# Notebook: fitting a nanobody to a tryptophan-bearing, mostly nonpolar patch

The target is a YcxB-like protein domain-containing protein from Streptomonospora, and the binder is a nanobody of 115 residues. Every structure and binding outcome described here was computed by a predictive model; none was measured.

Target sequence: MAWSAQEDGRQYEDAYRLQEIVGRRWLVMWGPASRRFWGFHRGPVLMAPLAAPTAPQLRDAITEAERWLPPSPH

Starting nanobody sequence: QVQLVESGGALVQPGGSLRLSCAASGFTYVYIAVRWYRQAPGKEREWVAGMAFYDGRTSYEDSVKGRFTISRDDARNTVYLQMNSLKPEDTAVYYCNVLYTTNYWGQGTQVTVSS

Here is the predicted structure of the unmutated complex.
Amino acid sequence: MAWSAQEDGRQYEDAYRLQEIVGRRWLVMWGPASRRFWGFHRGPVLMAPLAAPTAPQLRDAITEAERWLPPSPH
Amino acid sequence: QVQLVESGGALVQPGGSLRLSCAASGFTYVYIAVRWYRQAPGKEREWVAGMAFYDGRTSYEDSVKGRFTISRDDARNTVYLQMNSLKPEDTAVYYCNVLYTTNYWGQGTQVTVSS
Repeated sequence: MAWSAQEDGRQYEDAYRLQEIVGRRWLVMWGPASRRFWGFHRGPVLMAPLAAPTAPQLRDAITEAERWLPPSPH
Repeated sequence: QVQLVESGGALVQPGGSLRLSCAASGFTYVYIAVRWYRQAPGKEREWVAGMAFYDGRTSYEDSVKGRFTISRDDARNTVYLQMNSLKPEDTAVYYCNVLYTTNYWGQGTQVTVSS
């Protein structure tokens, strides 16, 4: 199916809203080429980014990941 | 390509010990956590043990605390579950799981604790 700006408009909005929820702990992006939401942890340790097909799935992945990450210094 | 292969499952008597291994390949050492799960016949898969990558912090399900120990050997890219004082209730297929870009699962290894 061909890509449309209207479909990706929703994904960009979803990424923006998730970014607000996770604050400075993560960088959240929609990847139009990969068709995935990406989460990059901003902690001091380099790790692979999280990827999920939907924003709710990425949010759940972030929540689970944070159980195993060091506590935020703030 | 990420692959996880469990081994070490066996038939043992109650009170016995086993060490399970999970050989990991196809990813960097920067994962979030490694976990062991198990699934007994007719039951839901349940979490057993986990280890955070960053500081090696471990946690265990209450029924296995003091009997099971998760560990890792980074040189061999291998995660272990040492199981002591085994009980018939520990009978299950044991699965290795890695939290990386997503959850990655092994195929499982059978542990049977029976007289």

Residues are numbered sequentially along each chain. The site poses a mixed chemical problem. Target residues M47, A48, L50, A65 and L69 offer a nonpolar surface, and target W68 adds a broad aromatic face. Beside them sit an acid, E64, and a base, R67. A binder must cover the greasy area while still satisfying the charged and polar groups around it.

The starting nanobody spreads this work over three loops. In CDR1, V30 and I32 meet the nonpolar surface, A33 lies against W68, and R35 forms a salt bridge with E64. In CDR2, A52 touches W68, Y54 covers V45, L69 and P70, and the R57 side chain hydrogen-bonds to the backbone of R67. In CDR3, L99 rests on E64 and A65, Y100 meets A48, and T101 pairs backbone to backbone with A51. This is the first working design.

## Step 1: Y29K

The mutation Y29K, in CDR1, leaves predicted binding about level, and the working design stays as it was. Binder Y29 has no lasting contact with the target, and neither does K29. Exchanging an aromatic ring for a positive charge probably matters little where neither side chain reaches the surface.

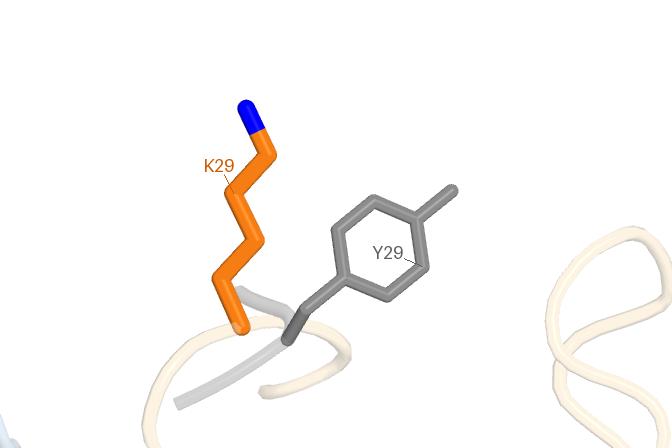
Close-up of Y29K, old side chain gray and new one orange; no target residue, which would be blue, is close enough to be drawn. Each close-up shows one of several predicted models, with close polar atoms joined by dashes; the description keeps to bonds found in a majority of the models.

## Step 2: L99K

With L99K in CDR3, the design is far less likely to bind, by the model, so L99 is retained. The leucine rests against target E64 and A65. With lysine there, the model finds no placement it trusts. A likely reason is that a charged side chain is costly to bury beside A65, even with the acid E64 nearby.

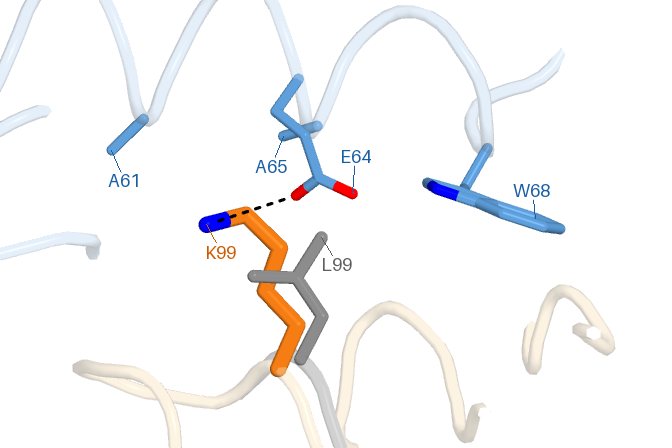
Close-up of L99K with target residues A61, E64, A65 and W68.

## Step 3: A33K + R57S

The pair A33K in CDR1 and R57S in CDR2 is predicted to bind much worse, and neither mutation is carried forward. A33 lies against target W68, while the R57 side chain hydrogen-bonds to the backbone of R67. The variant has no dependable pose. Lysine's bulk and serine's short reach could each contribute, but the pair cannot divide the blame.

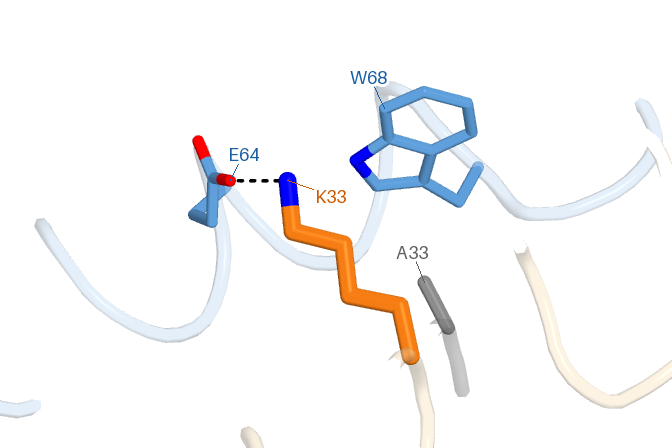
Close-up of A33K with target residues E64 and W68.

## Step 4: A33T + A52V

Combining A33T in CDR1 with A52V in CDR2 makes the modelled interface deteriorate badly; the working design keeps both alanines. Both touch target W68, and both replacements are larger. Crowding against the tryptophan is a reasonable inference, though the model gives no reliable pose to show it, and either mutation might be responsible.

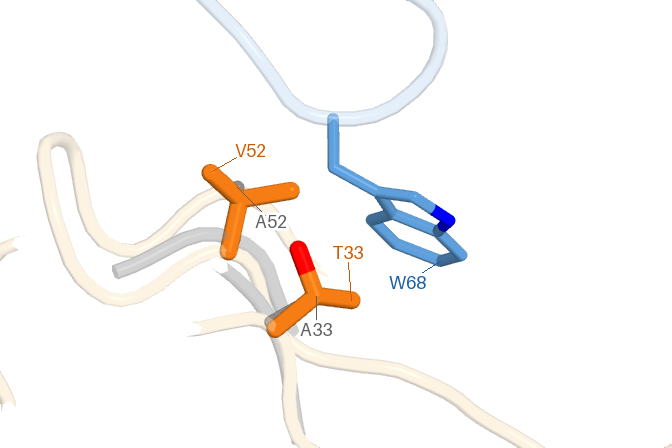
Close-up of A52V and A33T, laid onto the earlier design's pose, with target residue W68.

## Step 5: I32V

I32V, in CDR1, brings no real change in predicted binding, and I32 stays. The isoleucine touches target M47, L50, A65 and L69; valine keeps all of these except L50. The two side chains are similarly nonpolar, which probably explains why the slightly smaller one is tolerated.

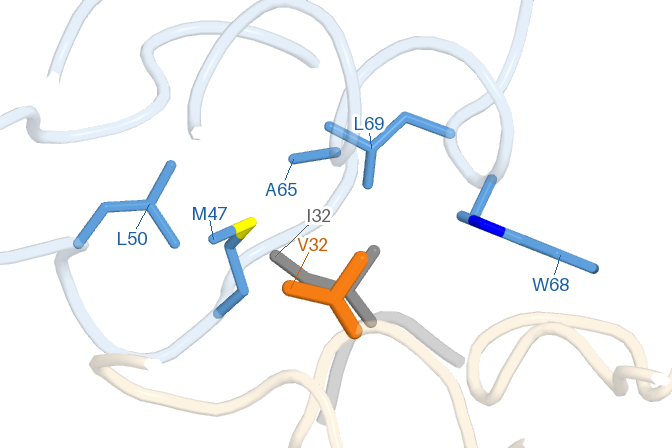
Close-up of I32V with target residues M47, L50, A65, W68 and L69.

## Step 6: R35L + A52F

Together, R35L in CDR1 and A52F in CDR2 are predicted to diminish binding severely, so both are dropped. R35 forms a salt bridge with target E64 and also lies along W68, where A52 makes its own contact. Leucine cannot form that salt bridge, and phenylalanine is much bulkier than alanine. Either could be behind the loss of a credible pose.

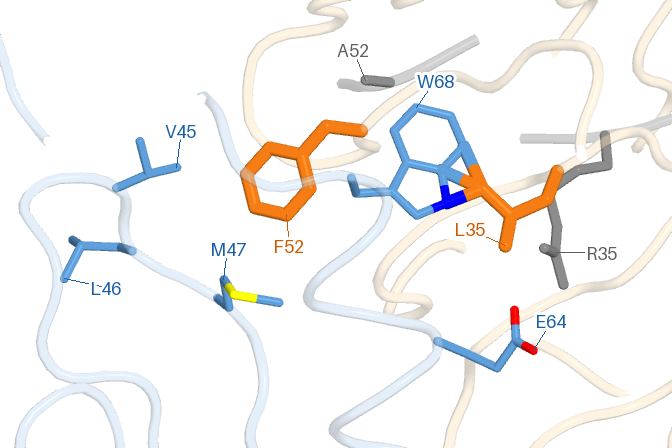
Close-up of A52F and R35L with target residues V45, L46, M47, E64 and W68.

## Step 7: S59Q

S59Q, in CDR2, is neutral by the model, and the working design remains unchanged. S59 only grazes target W68, whereas Q59 lies against it and hydrogen-bonds to R67. On paper this is a richer set of contacts, and they do not explain why predicted binding fails to rise.

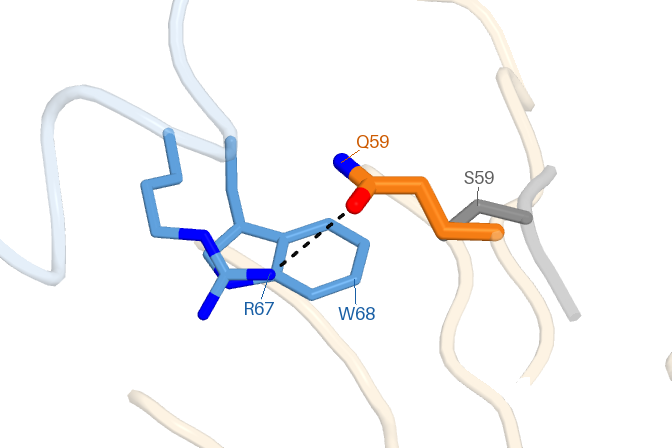
Close-up of S59Q with target residues R67 and W68.

## Step 8: Y29K + Y31P

The CDR1 pair Y29K and Y31P is predicted to boost binding, and both mutations enter the working design. Neither original tyrosine holds a lasting target contact. In the new pose K29 reaches target M47, A48 and P49, while P31 itself still touches nothing. Since Y29K alone made no difference in step 1, the gain depends on Y31P being present. Proline's rigidity may reshape the loop, but Y31P has not been tried alone.

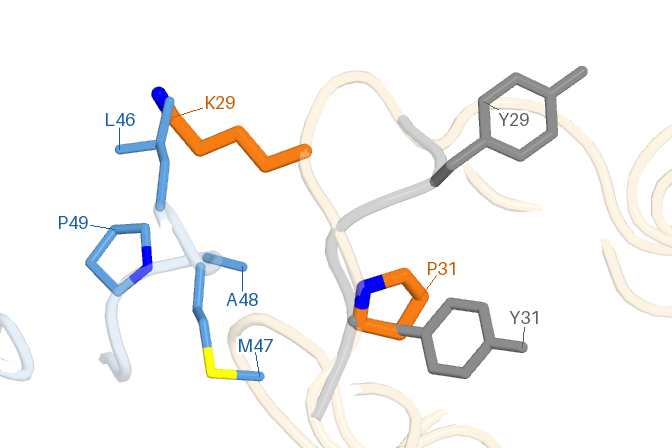
Close-up of Y29K and Y31P, the old binder laid onto the new pose, with target residues L46, M47, A48 and P49.

## Step 9: G50S

By the model, G50S in CDR2 makes binding far less likely, and G50 stays. The glycine makes only marginal contact with target W68, yet the serine variant yields no trustworthy pose. Even a small added side chain may be too much here, though so slight a contact does not fully account for so large a loss.

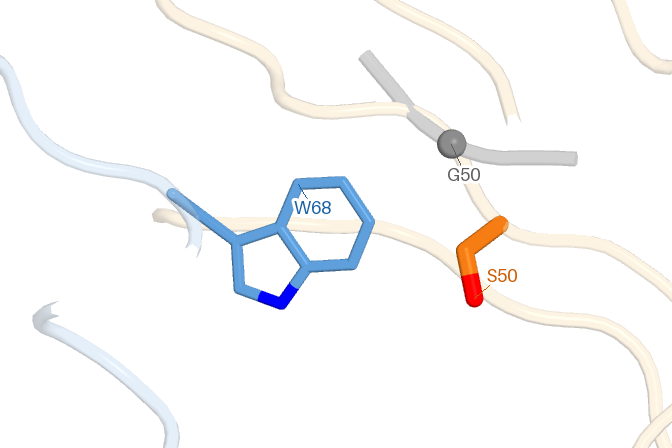
Close-up of G50S with target residue W68.

## Step 10: I32F

The modelled interface improves with I32F in CDR1, so F32 joins K29 and P31 in the working design. Before the change, I32 touches target L50, A65 and L69. F32 keeps those and adds W26, M47 and A48. The larger aromatic side chain probably covers more of the nonpolar surface. Nearby, V30, L99 and T101 pick up contacts with M47, E64 and P49 respectively, while framework W47 loses its contact with W68.

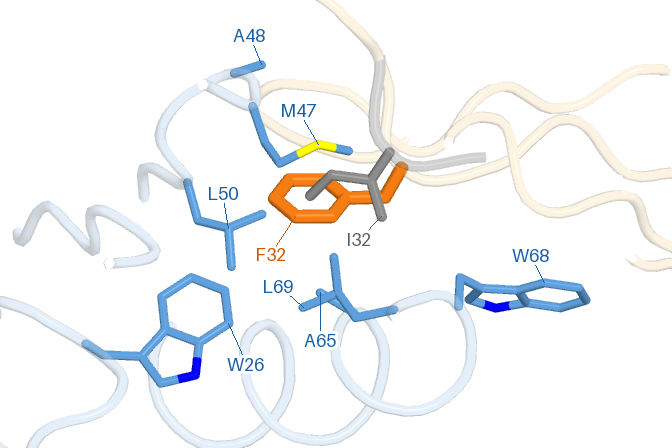
Close-up of I32F with target residues W26, M47, A48, L50, A65, W68 and L69.

## Step 11: R35Y

R35Y, in CDR1, is predicted to bind far worse, and R35 is kept. The arginine pairs its positive charge with target E64 and lies against W68. Tyrosine is aromatic but carries no positive charge to replace the salt bridge, which is the likeliest reason that the model loses confidence in the pose.

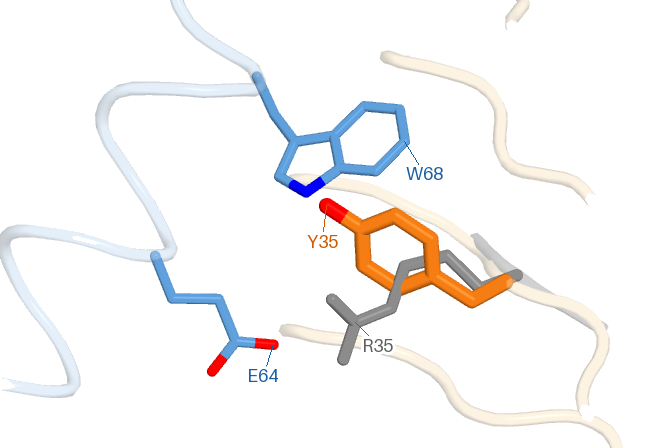
Close-up of R35Y, laid onto the earlier design's pose, with target residues E64 and W68.

## Step 12: R57Y

Changing R57 to tyrosine, R57Y in CDR2, is predicted to weaken binding, a plain loss rather than a collapse. The working design keeps arginine. The R57 side chain hydrogen-bonds to the backbone of target R67; Y57 finds no lasting contact at all. Losing that polar link probably accounts for the decline.

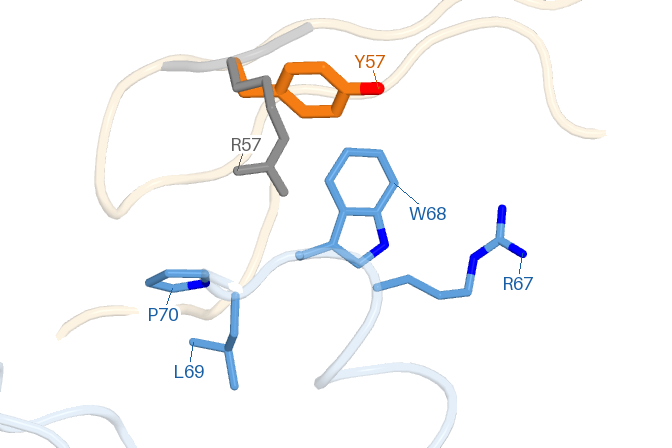
Close-up of R57Y with target residues R67, W68, L69 and P70.

## Step 13: V30R

V30R, in CDR1, is predicted to bind better, and R30 is carried forward alongside K29, P31 and F32. V30 touches target M47 and makes a backbone-to-backbone hydrogen bond with A48. R30 preserves both and also reaches V45. The longer side chain probably extends coverage without disturbing the backbone pairing.

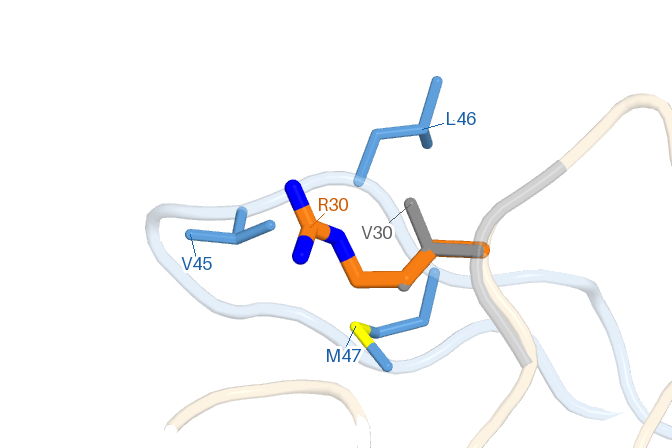
Close-up of V30R with target residues V45, L46 and M47.

## Step 14: Y54Q

For Y54Q in CDR2, predicted binding holds steady, and Y54 remains in the working design. Tyrosine and glutamine both touch target V45 and P70, and neighboring binder residue D55 gains a contact with P70. The preserved contacts suggest why losing the aromatic ring costs little here.

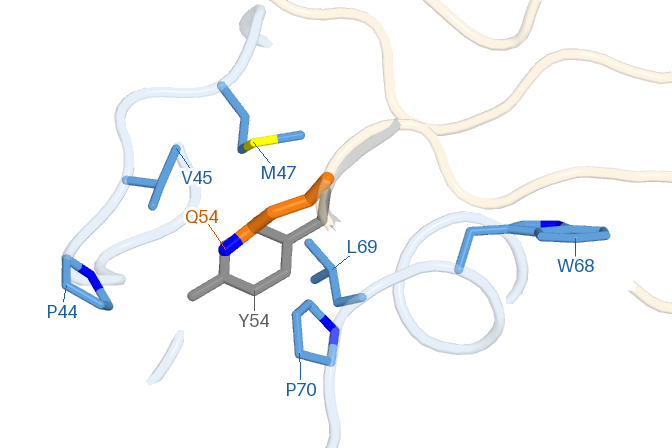
Close-up of Y54Q with target residues P44, V45, M47, W68, L69 and P70.

## Step 15: A52L

A52L, in CDR2, causes a large predicted loss of binding, so the alanine stays. A52 lies against target W68, and the leucine variant gives no pose worth trusting. Leucine is just as nonpolar in character but larger, so lack of room is the more plausible explanation.

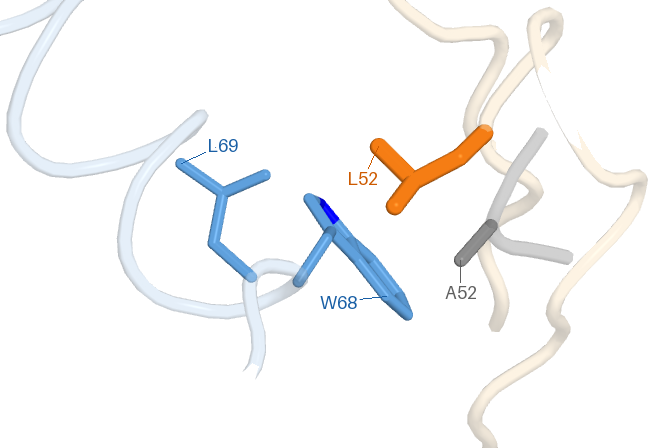
Close-up of A52L with target residues W68 and L69.

## Step 16: F32R + Y54L

The pair F32R in CDR1 and Y54L in CDR2 is much less likely to bind, by the model, and both are set aside. F32 spans target W26, M47, A48, L50, A65 and L69; Y54 touches V45 and P70. No secure pose survives. Placing arginine's charge amid F32's nonpolar contacts is a likely problem, but Y54L was not tested separately.

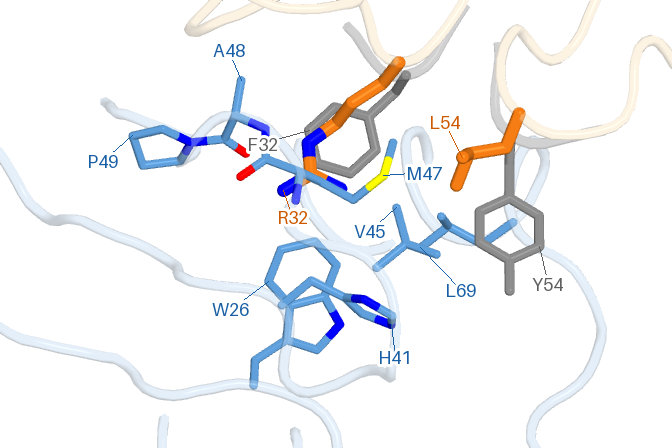
Close-up of F32R and Y54L, laid onto the earlier design's pose, with target residues W26, H41, V45, M47, A48, P49 and L69.

## Step 17: A33Y + G50A

With A33Y in CDR1 and G50A in CDR2, the modelled interface deteriorates sharply, and neither is adopted. A33 lies against target W68, which G50 just skims. Both replacements add bulk, most of all tyrosine, and crowding may be why the model cannot place the variant confidently. The pair does not show which matters more.

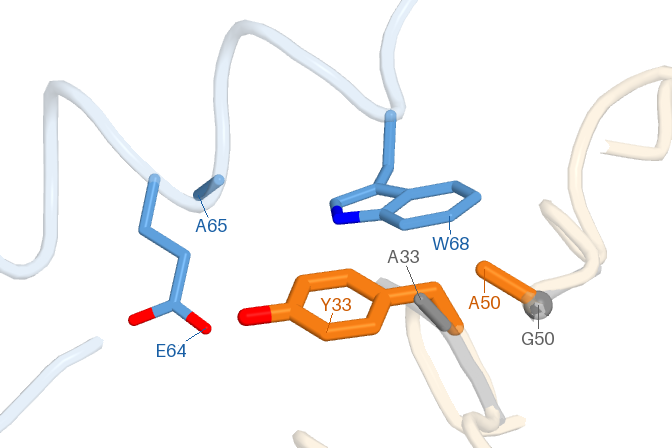
Close-up of A33Y and G50A, laid onto the earlier design's pose, with target residues E64, A65 and W68.

## The resulting design

The best design overall is the one reached at step 13, carrying Y29K + V30R + Y31P + I32F. It is predicted to bind far better than the starting nanobody, with a confidently modelled interface.

Final nanobody sequence: QVQLVESGGALVQPGGSLRLSCAASGFTKRPFAVRWYRQAPGKEREWVAGMAFYDGRTSYEDSVKGRFTISRDDARNTVYLQMNSLKPEDTAVYYCNVLYTTNYWGQGTQVTVSS

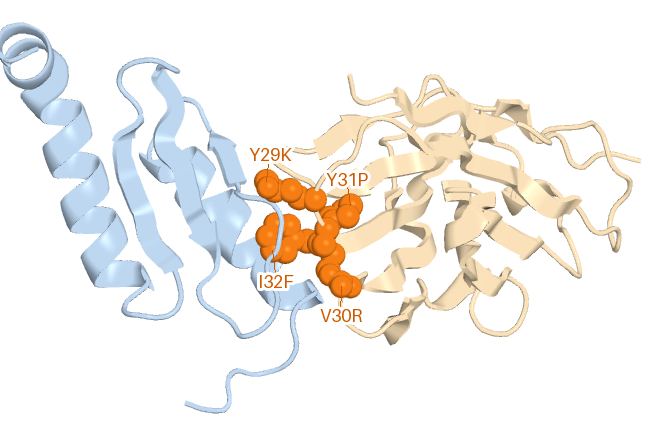
The whole final complex, target pale blue and binder pale orange, with the side chains that differ from the start as orange spheres.

## What this target wants from a binder

The predictions favor a broad nonpolar side chain at binder position 32, facing target M47, A48, L50, A65 and L69. Phenylalanine does best there, and isoleucine and valine are roughly equal to each other; arginine failed, though only alongside Y54L. Leucine at 99 also looks important beside E64 and A65, where lysine alone is predicted to be very damaging.

Around target W68, the predictions favor small residues. Leucine alone at 52 and serine alone at 50 each bring a large predicted loss, so alanine and glycine are the safer choices. Alanine at 33 probably belongs with them, but its replacements were always tested with a second mutation.

Polar anchors need the right partner. Arginine at 35 suits target E64, and tyrosine does not replace it. Arginine at 57 is favored for its side-chain hydrogen bond to the backbone of R67. At 30, arginine improves on valine while keeping the backbone bond to A48. Lysine at 29 helps only in company with proline at 31, whose separate effect is unknown.

Position 54 accepts tyrosine or glutamine, and 59 accepts serine or glutamine, so neither demands one exact side chain. The Q59 result is also a caution: added contacts do not guarantee better predicted binding. The main things to avoid are bulk against W68, a lysine in place of L99, and the loss of the arginine that meets E64.